Student: What surface does this minibinder cover on its target, a pyridoxamine 5'-phosphate oxidase family protein from Thermomonosporaceae?

The target is: MHADADASSELEVLDEAVCRVLLRSVPIGRVVFTHQALPRIQPVPFALDGDDVVIRVPAGSTLAAAARDAIVAFEVDDYDAVRRTGWSVVVVGRAHRVTSPEKIAELRDLGLRTWTPGPGPGEGYIRIVPEILSGRRIRGRDLRP

The 63-residue starting binder is: SEEEEEEELEELEEMFEELFEEVYEKMAATHDPEERRQLRAELVALADTYMEEKRAIRAAARQ

A model of the two together, with the target as the first chain:
Amino acid sequence: MHADADASSELEVLDEAVCRVLLRSVPIGRVVFTHQALPRIQPVPFALDGDDVVIRVPAGSTLAAAARDAIVAFEVDDYDAVRRTGWSVVVVGRAHRVTSPEKIAELRDLGLRTWTPGPGPGEGYIRIVPEILSGRRIRGRDLRP
Amino acid sequence: SEEEEEEELEELEEMFEELFEEVYEKMAATHDPEERRQLRAELVALADTYMEEKRAIRAAARQ
């Protein structure tokens, strides 16, 4: 019984506390949002401010335009393709622009960089407030011949 | 009891939060990708233990 269950299990659902731990452990994630009725996926550096995901964006970027109290997804992972092990965490929540000058100054101290320059001058911050936090862990069997 | 279960879960969470913070401090002190990868593996191992301990507390409470 133990051997059969262990031998067949490759996927484990993570509880919320573990999801938060793993979310904090990597510096880059992927934001998923809608632009012109199409899904867009953009890898970005990020930071956490409490439980919230914070992303620095150029003014005028498509991501900045999409962050008007819209629901987005944010994903992080760390996967070893050879061993077929790893984990992923997905945050679903509302995204909005940070407008408080005091908060912008605090966020600037995080040292976030943008990877994709926007068409406009300046920079801003987007905050994603988690509403759903889910994660999975993949435990691989030894698959090498 | 339900109150005893909740107390045990809170104590467990507090203990593991300290353990996780120790690993985060090590991660903040290093920029070596291999060392960071090892520290992330430590977080996964701690998370495994944490989830196992939570299951044990909940299983005991159901008896």
């Amino acid at each position: 019984m133990h051997a059969d269950a262990d031998a067949s299990s490759e996927l484990e659902v993570l509880d919320e506390a573990v999801c938060r731990v793993l979310l904090r452990s990597v510096p880059i994630g992927r934001v998923v949002f809608t632009h012109q009725a199409l899904p867009r996926i953009q890898p970005v550096p990020f930071a956490l401010d409490g439980d919230d995901v914070v992303i620095r964006v150029p003014a005028g970027s498509t991501l900045a335009a999409a962050a008007r109290d819209a629901i987005v997804a944010f994903e992080v992972d760390d996967y070893d393709a050879v061993r077929r092990t790893g984990w992923s965490v997905v945050v679903v929540g509302r995204a909005h622009r940070v407008t408080s000058p005091e908060k912008i100054a605090e966020l600037r101290d995080l040292g976030l960089r943008t990877w994709t320059p926007g068409p406009g001058p300046g920079e801003g911050y987007i905050r994603i407030v988690p509403e759903i936090l889910s994660g999975r862990r993949i435990r691989g069997r030894d698959l090498r011949p | 009891s339900e109150e005893e279960e909740e107390e045990e879960l809170e104590e467990l969470e507090e203990m593991f939060e300290e353990l996780f913070e120790e690993v985060y401090e090590k991660m903040a002190a290093t920029h070596d990708p291999e060392e960071r990868r090892q520290l992330r593996a430590e977080l996964v191992a701690l998370a495994d233990t944490y989830m196992e301990e939570k299951r044990a507390i909940r299983a005991a409470a159901r008896q």

Tutor: Its two helices cover a target helix with exposed nonpolar side chains and reach charged residues on the neighbouring strands and loop. All the structures and binding effects we discuss are computed, and none is measured.

Student: The first design swaps the binder's leucine 43 to alanine, in helix 2, where the leucine rests against the target's Ser25. Does that hurt or help binding?

Tutor: It is predicted to hurt, so the starting design stays. No reliable bound arrangement emerges, but alanine probably leaves a gap where leucine fills space.

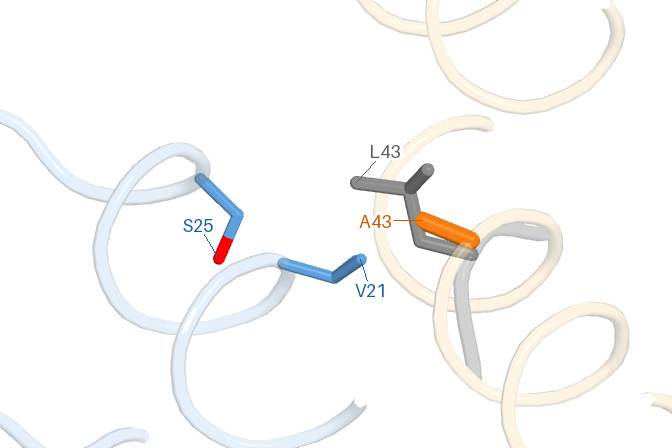
Leucine 43 to alanine, with the old side chain gray, the new one orange, and the target's Val21 and Ser25 blue. Only one of the repeated predictions is pictured each time, with dashes for its possible hydrogen bonds; only those that persist from model to model count as bonds in the text.

Student: Suppose we swap phenylalanine 20 to tyrosine, leucine 43 to valine and aspartate 48 to asparagine. Phe20, in helix 1, touches the target's Val21, and Leu43 its Ser25. Asp48, in helix 2, forms salt bridges with its Arg137 and Arg139, close to its Glu12. Would the binder be poorer?

Tutor: Yes, a poorer one in the predictions, with no dependable placement. Neutralizing Asp48 may cost the attraction to the arginines, but the three swaps cannot be judged separately.

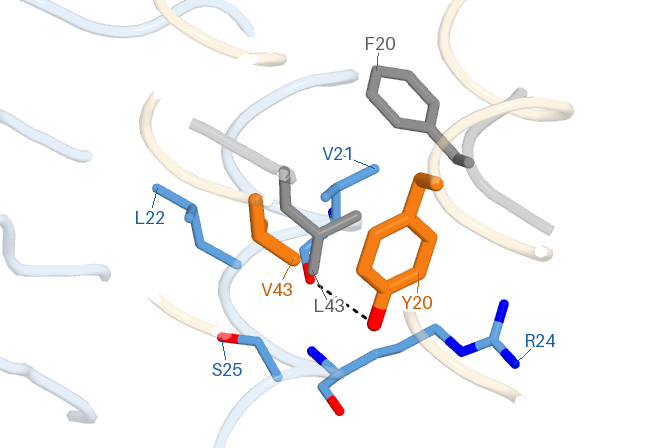
Phenylalanine 20 to tyrosine and leucine 43 to valine, with the target's Val21, Leu22, Arg24 and Ser25.

Student: What is your verdict on tyrosine 24 to asparagine? This helix 1 tyrosine lies against the target's Val21 and Arg24 and hydrogen-bonds to the Val21 backbone.

Tutor: A predicted hindrance. The new contacts are uncertain, though a short, polar asparagine seems unlikely to replace the ring's packing.

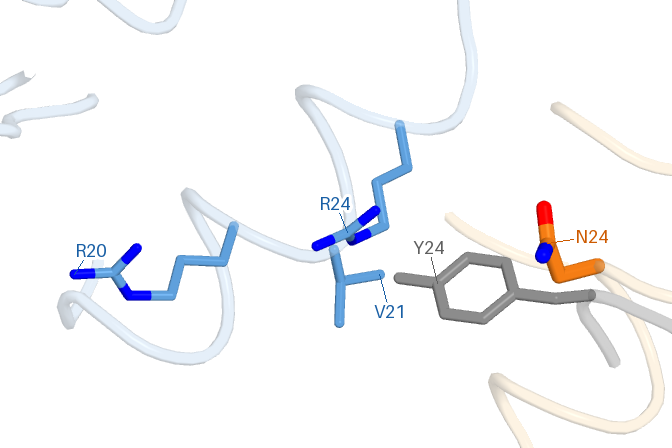
Tyrosine 24 to asparagine, with the target's Arg20, Val21 and Arg24.

Student: Would leucine 43 to methionine, at the contact with the target's Ser25, help or hurt?

Tutor: Hurt, as modelled, and the binder's position is unclear. Since alanine also does worse, leucine's size and branched shape may matter more than nonpolar character alone.

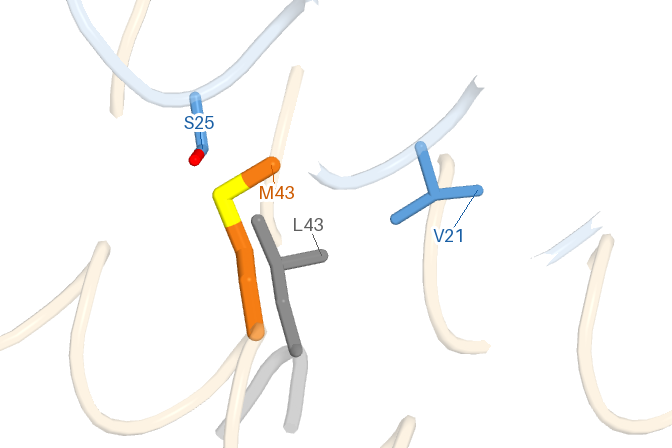
Leucine 43 to methionine, with the target's Val21 and Ser25.

Student: Take alanine 47 to tryptophan, aspartate 48 to glutamine and arginine 55 to tyrosine, all in helix 2. Ala47 touches the target's Val18, Asp48 pairs with its Arg137 and Arg139, and Arg55 with its Glu12. Say whether this hurts or helps.

Tutor: It hurts predicted binding badly, leaving no trustworthy complex. Tryptophan may crowd the target helix while the other swaps remove salt bridges, but none can be singled out.

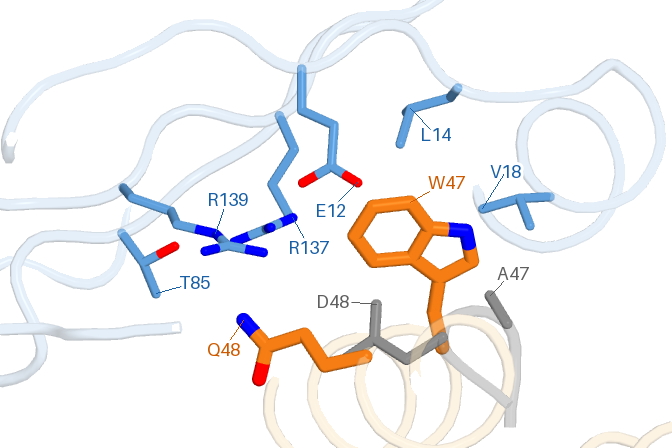
Alanine 47 to tryptophan and aspartate 48 to glutamine, with the target's Glu12, Leu14, Val18, Arg137 and Arg139.

Student: Suppose we swap arginine 40 to tyrosine. This helix 2 arginine touches the target's Ser25 and forms a salt bridge with its Asp78. Would the binder become poorer?

Tutor: Yes, it is expected to be far poorer. The model cannot place it with confidence, and the likely cost is losing the positive charge facing Asp78.

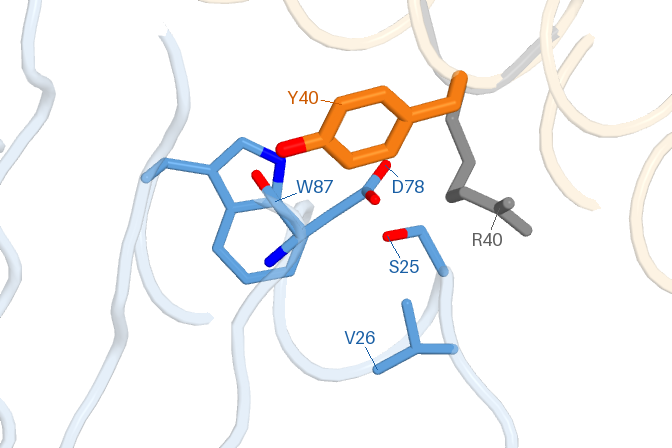
Arginine 40 to tyrosine, overlaid on the earlier complex, with the target's Ser25, Val26, Asp78 and Trp87.

Student: Is lysine 54 to arginine a help, a hindrance or neither? The lysine, in helix 2, pairs with Asp15 in the target's loop.

Tutor: Neither, really, by prediction, so it is not carried forward. Arginine keeps that salt bridge, suggesting either positive side chain serves. Other contacts shift: the binder's Met51 gains the target's Asp15, for example, while Arg55 loses the target's Glu12.

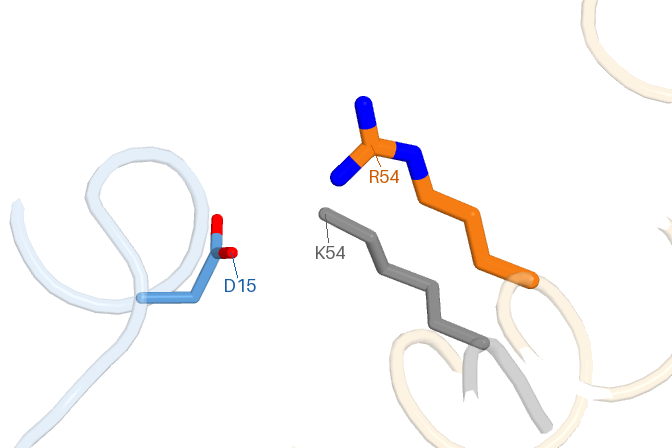
Lysine 54 to arginine, with the target's Asp15.

Student: Would glutamate 14 to alanine help or hurt? This helix 1 glutamate has no lasting contact with the target.

Tutor: Neither, in the computed outcome, and the glutamate stays. Alanine makes no regular contact either, which probably explains it, although the binder's Val44 loses its packing against the target's Arg137.

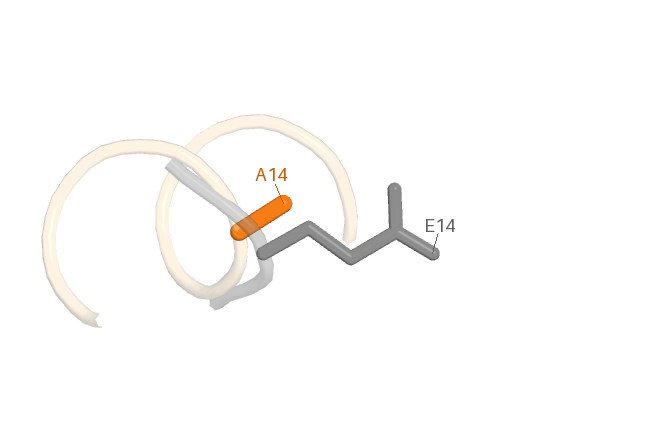
Glutamate 14 to alanine, with no target residue near enough to draw.

Student: Say whether arginine 40 to aspartate, replacing the partner of the target's Asp78, hurts or helps.

Tutor: It hurts predicted binding greatly. There is no credible geometry to inspect, but a negative charge facing Asp78 would plausibly turn attraction into repulsion.

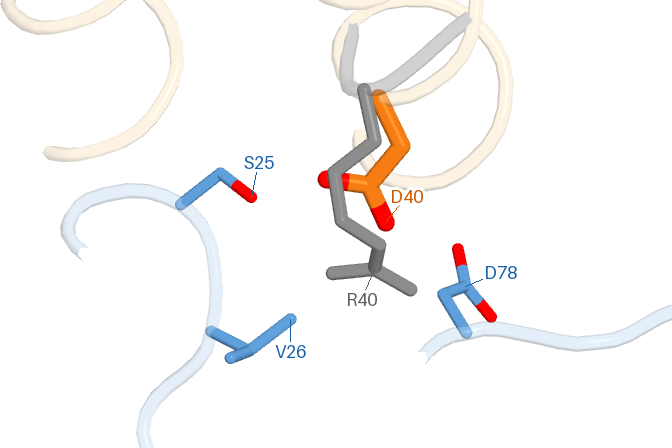
Arginine 40 to aspartate, overlaid on the earlier complex, with the target's Ser25, Val26 and Asp78.

Student: Suppose we swap alanine 47 to glutamine, where the alanine meets the target's Val18. Would that make a poorer binder?

Tutor: Yes, a poorer one, as modelled. Its docking is uncertain, but glutamine's amide may be ill suited to a nonpolar patch offering few hydrogen-bond partners.

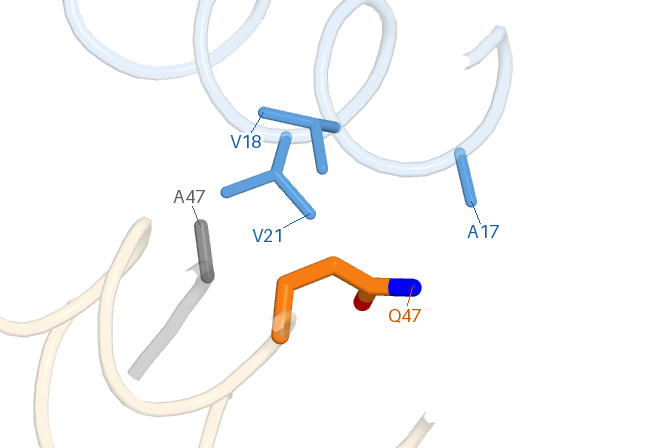
Alanine 47 to glutamine, with the target's Ala17, Val18 and Val21.

Student: Could you give me your verdict on glutamine 38 to glutamate, at a helix 2 position with no persistent target contact?

Tutor: Neither help nor hindrance is predicted, so the starting binder remains the best design so far. Glutamate also stays out of contact, presumably making its charge unimportant. Elsewhere, the binder's Met51 trades the target's Leu14 for Asp15.

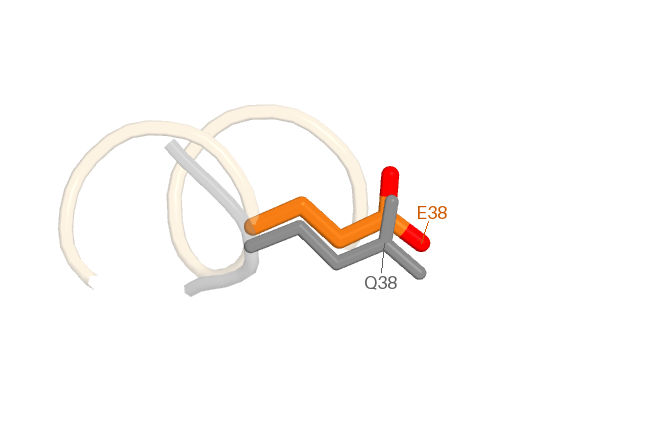
Glutamine 38 to glutamate, with no target residue near enough to draw.

Student: Would phenylalanine 20 to leucine, arginine 40 to asparagine and leucine 43 to valine together help or hurt? Phe20 touches the target's Val21, Arg40 its Asp78 and Ser25, and Leu43 its Ser25.

Tutor: Hurt, by a large predicted margin, with no convincing bound structure. That fits the other swaps at position 40, though the smaller side chains at 20 and 43 may contribute.

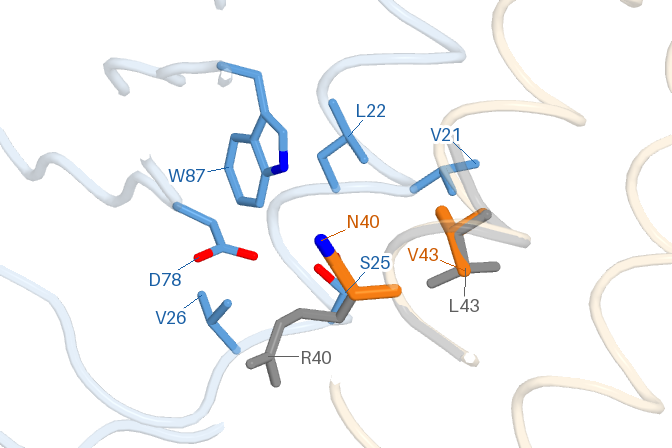
Arginine 40 to asparagine and leucine 43 to valine, overlaid on the earlier complex, with the target's Val21, Leu22, Ser25 and Asp78.

Student: Does alanine 47 to isoleucine, at the contact with the target's Val18, hurt or help?

Tutor: It helps predicted binding, and this becomes the best design so far. Isoleucine keeps Val18 and also reaches the target's Leu22, probably filling nonpolar space that alanine leaves empty. The binder's Asp48 also no longer sits close to the target's like-charged Glu12, though Arg55 nears the target's Arg139 and some packing is lost elsewhere.

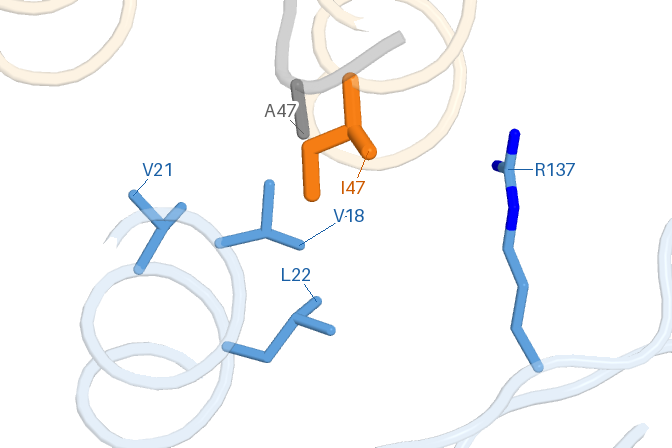
Alanine 47 to isoleucine, with the target's Val18, Val21, Leu22 and Arg137.

Student: Suppose that design also swaps arginine 40 to isoleucine, where the arginine meets the target's Ser25 and Asp78. Would it be poorer?

Tutor: Yes, far poorer in the predictions, so Arg40 stays. The contacts cannot be trusted, but aromatic, acidic and aliphatic replacements all do badly, which points to the salt bridge.

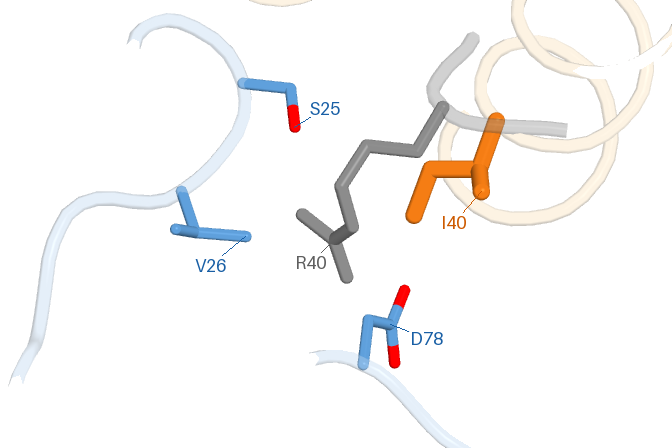
Arginine 40 to isoleucine, with the target's Ser25, Val26 and Asp78.

Student: What is your verdict on alanine 28 to arginine in helix 1, with glutamate 35 to arginine and valine 44 to glutamine in helix 2? Ala28 and Glu35 make no regular contact, and Val44 only grazes the target's Trp87 and Arg137.

Tutor: A predicted help, and all three join Ile47 in the best design so far. Gln44 hydrogen-bonds to the target's Arg137, Arg35 has no stable partner, and Arg28 sits near the target's like-charged Arg24. Contacts shift elsewhere, with Ile47 gaining the target's Val21 and Arg55 losing the target's Glu12. The hydrogen bond is a plausible benefit, but no design isolates it.

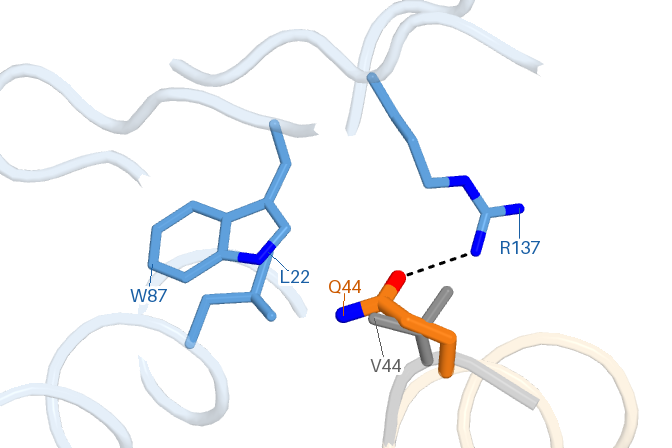
Valine 44 to glutamine, with the target's Leu22, Trp87 and Arg137.

Student: Would tyrosine 24 to leucine help or hurt? The tyrosine now touches the target's Val21, Arg24 and Ser25 and still hydrogen-bonds to the Val21 backbone.

Tutor: Help, as computed, so the swap is kept. Leucine rests against Arg24 and Ser25 without the hydrogen bond. The binder's Ile47 loses the target's Val21, and Arg28 is no longer close to the target's Arg24, perhaps easing repulsion. Given asparagine's result, nonpolar packing seems to matter more here than hydrogen bonding.

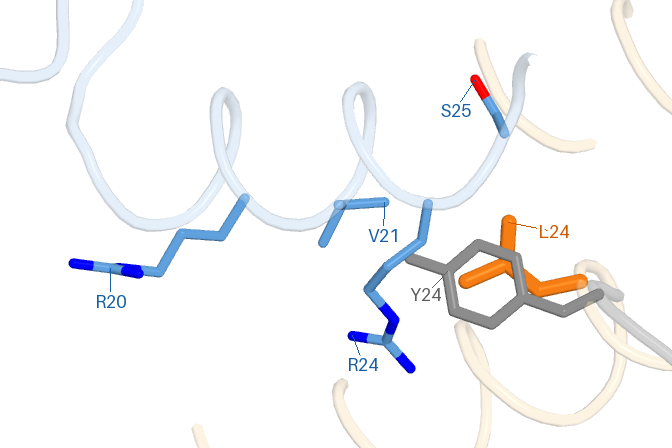
Tyrosine 24 to leucine, with the target's Arg20, Val21, Arg24 and Ser25.

Student: Which design is best overall?

Tutor: That one, with Leu24, Arg28, Arg35, Gln44 and Ile47. It is predicted to bind far better than the start, and its interface is modelled with confidence.

Its sequence is: SEEEEEEELEELEEMFEELFEEVLEKMRATHDPERRRQLRAELQALIDTYMEEKRAIRAAARQ

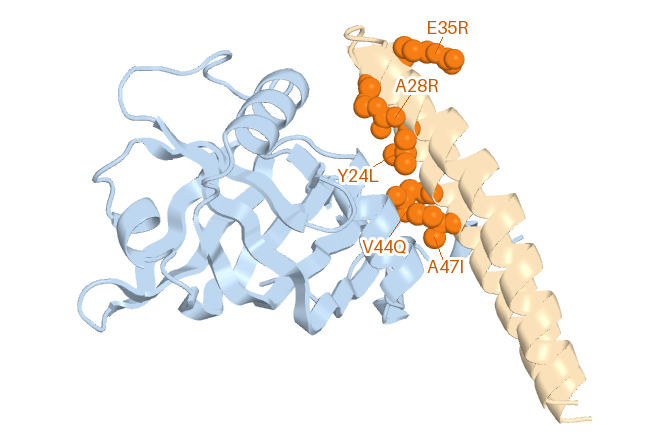
The whole final complex, with the target pale blue, the binder pale orange and the side chains that differ from the start as orange spheres.

Student: So what does this target want from a binder?

Tutor: The predictions favor nonpolar side chains fitted to the target helix: isoleucine at 47 against Val18 and Leu22, and leucine at 24 against Arg24 and Ser25. The binder's Phe20, Tyr50 and Met51 extend that packing over the target's Val21, Ala17, Val18 and Leu14.

Around this core, they favor complementary charges, above all arginine at 40 for the target's Asp78, with lysine or arginine at 54 for its Asp15. The binder's Glu17 and Glu21 pair with the target's Arg24, Asp48 with the target's Arg137 and Arg139, and Gln44 hydrogen-bonds to that same Arg137, though their separate contributions are untested.

The predictions argue against replacing the binder's Arg40, putting asparagine at 24 or glutamine at 47, and exchanging Leu43 for alanine or methionine.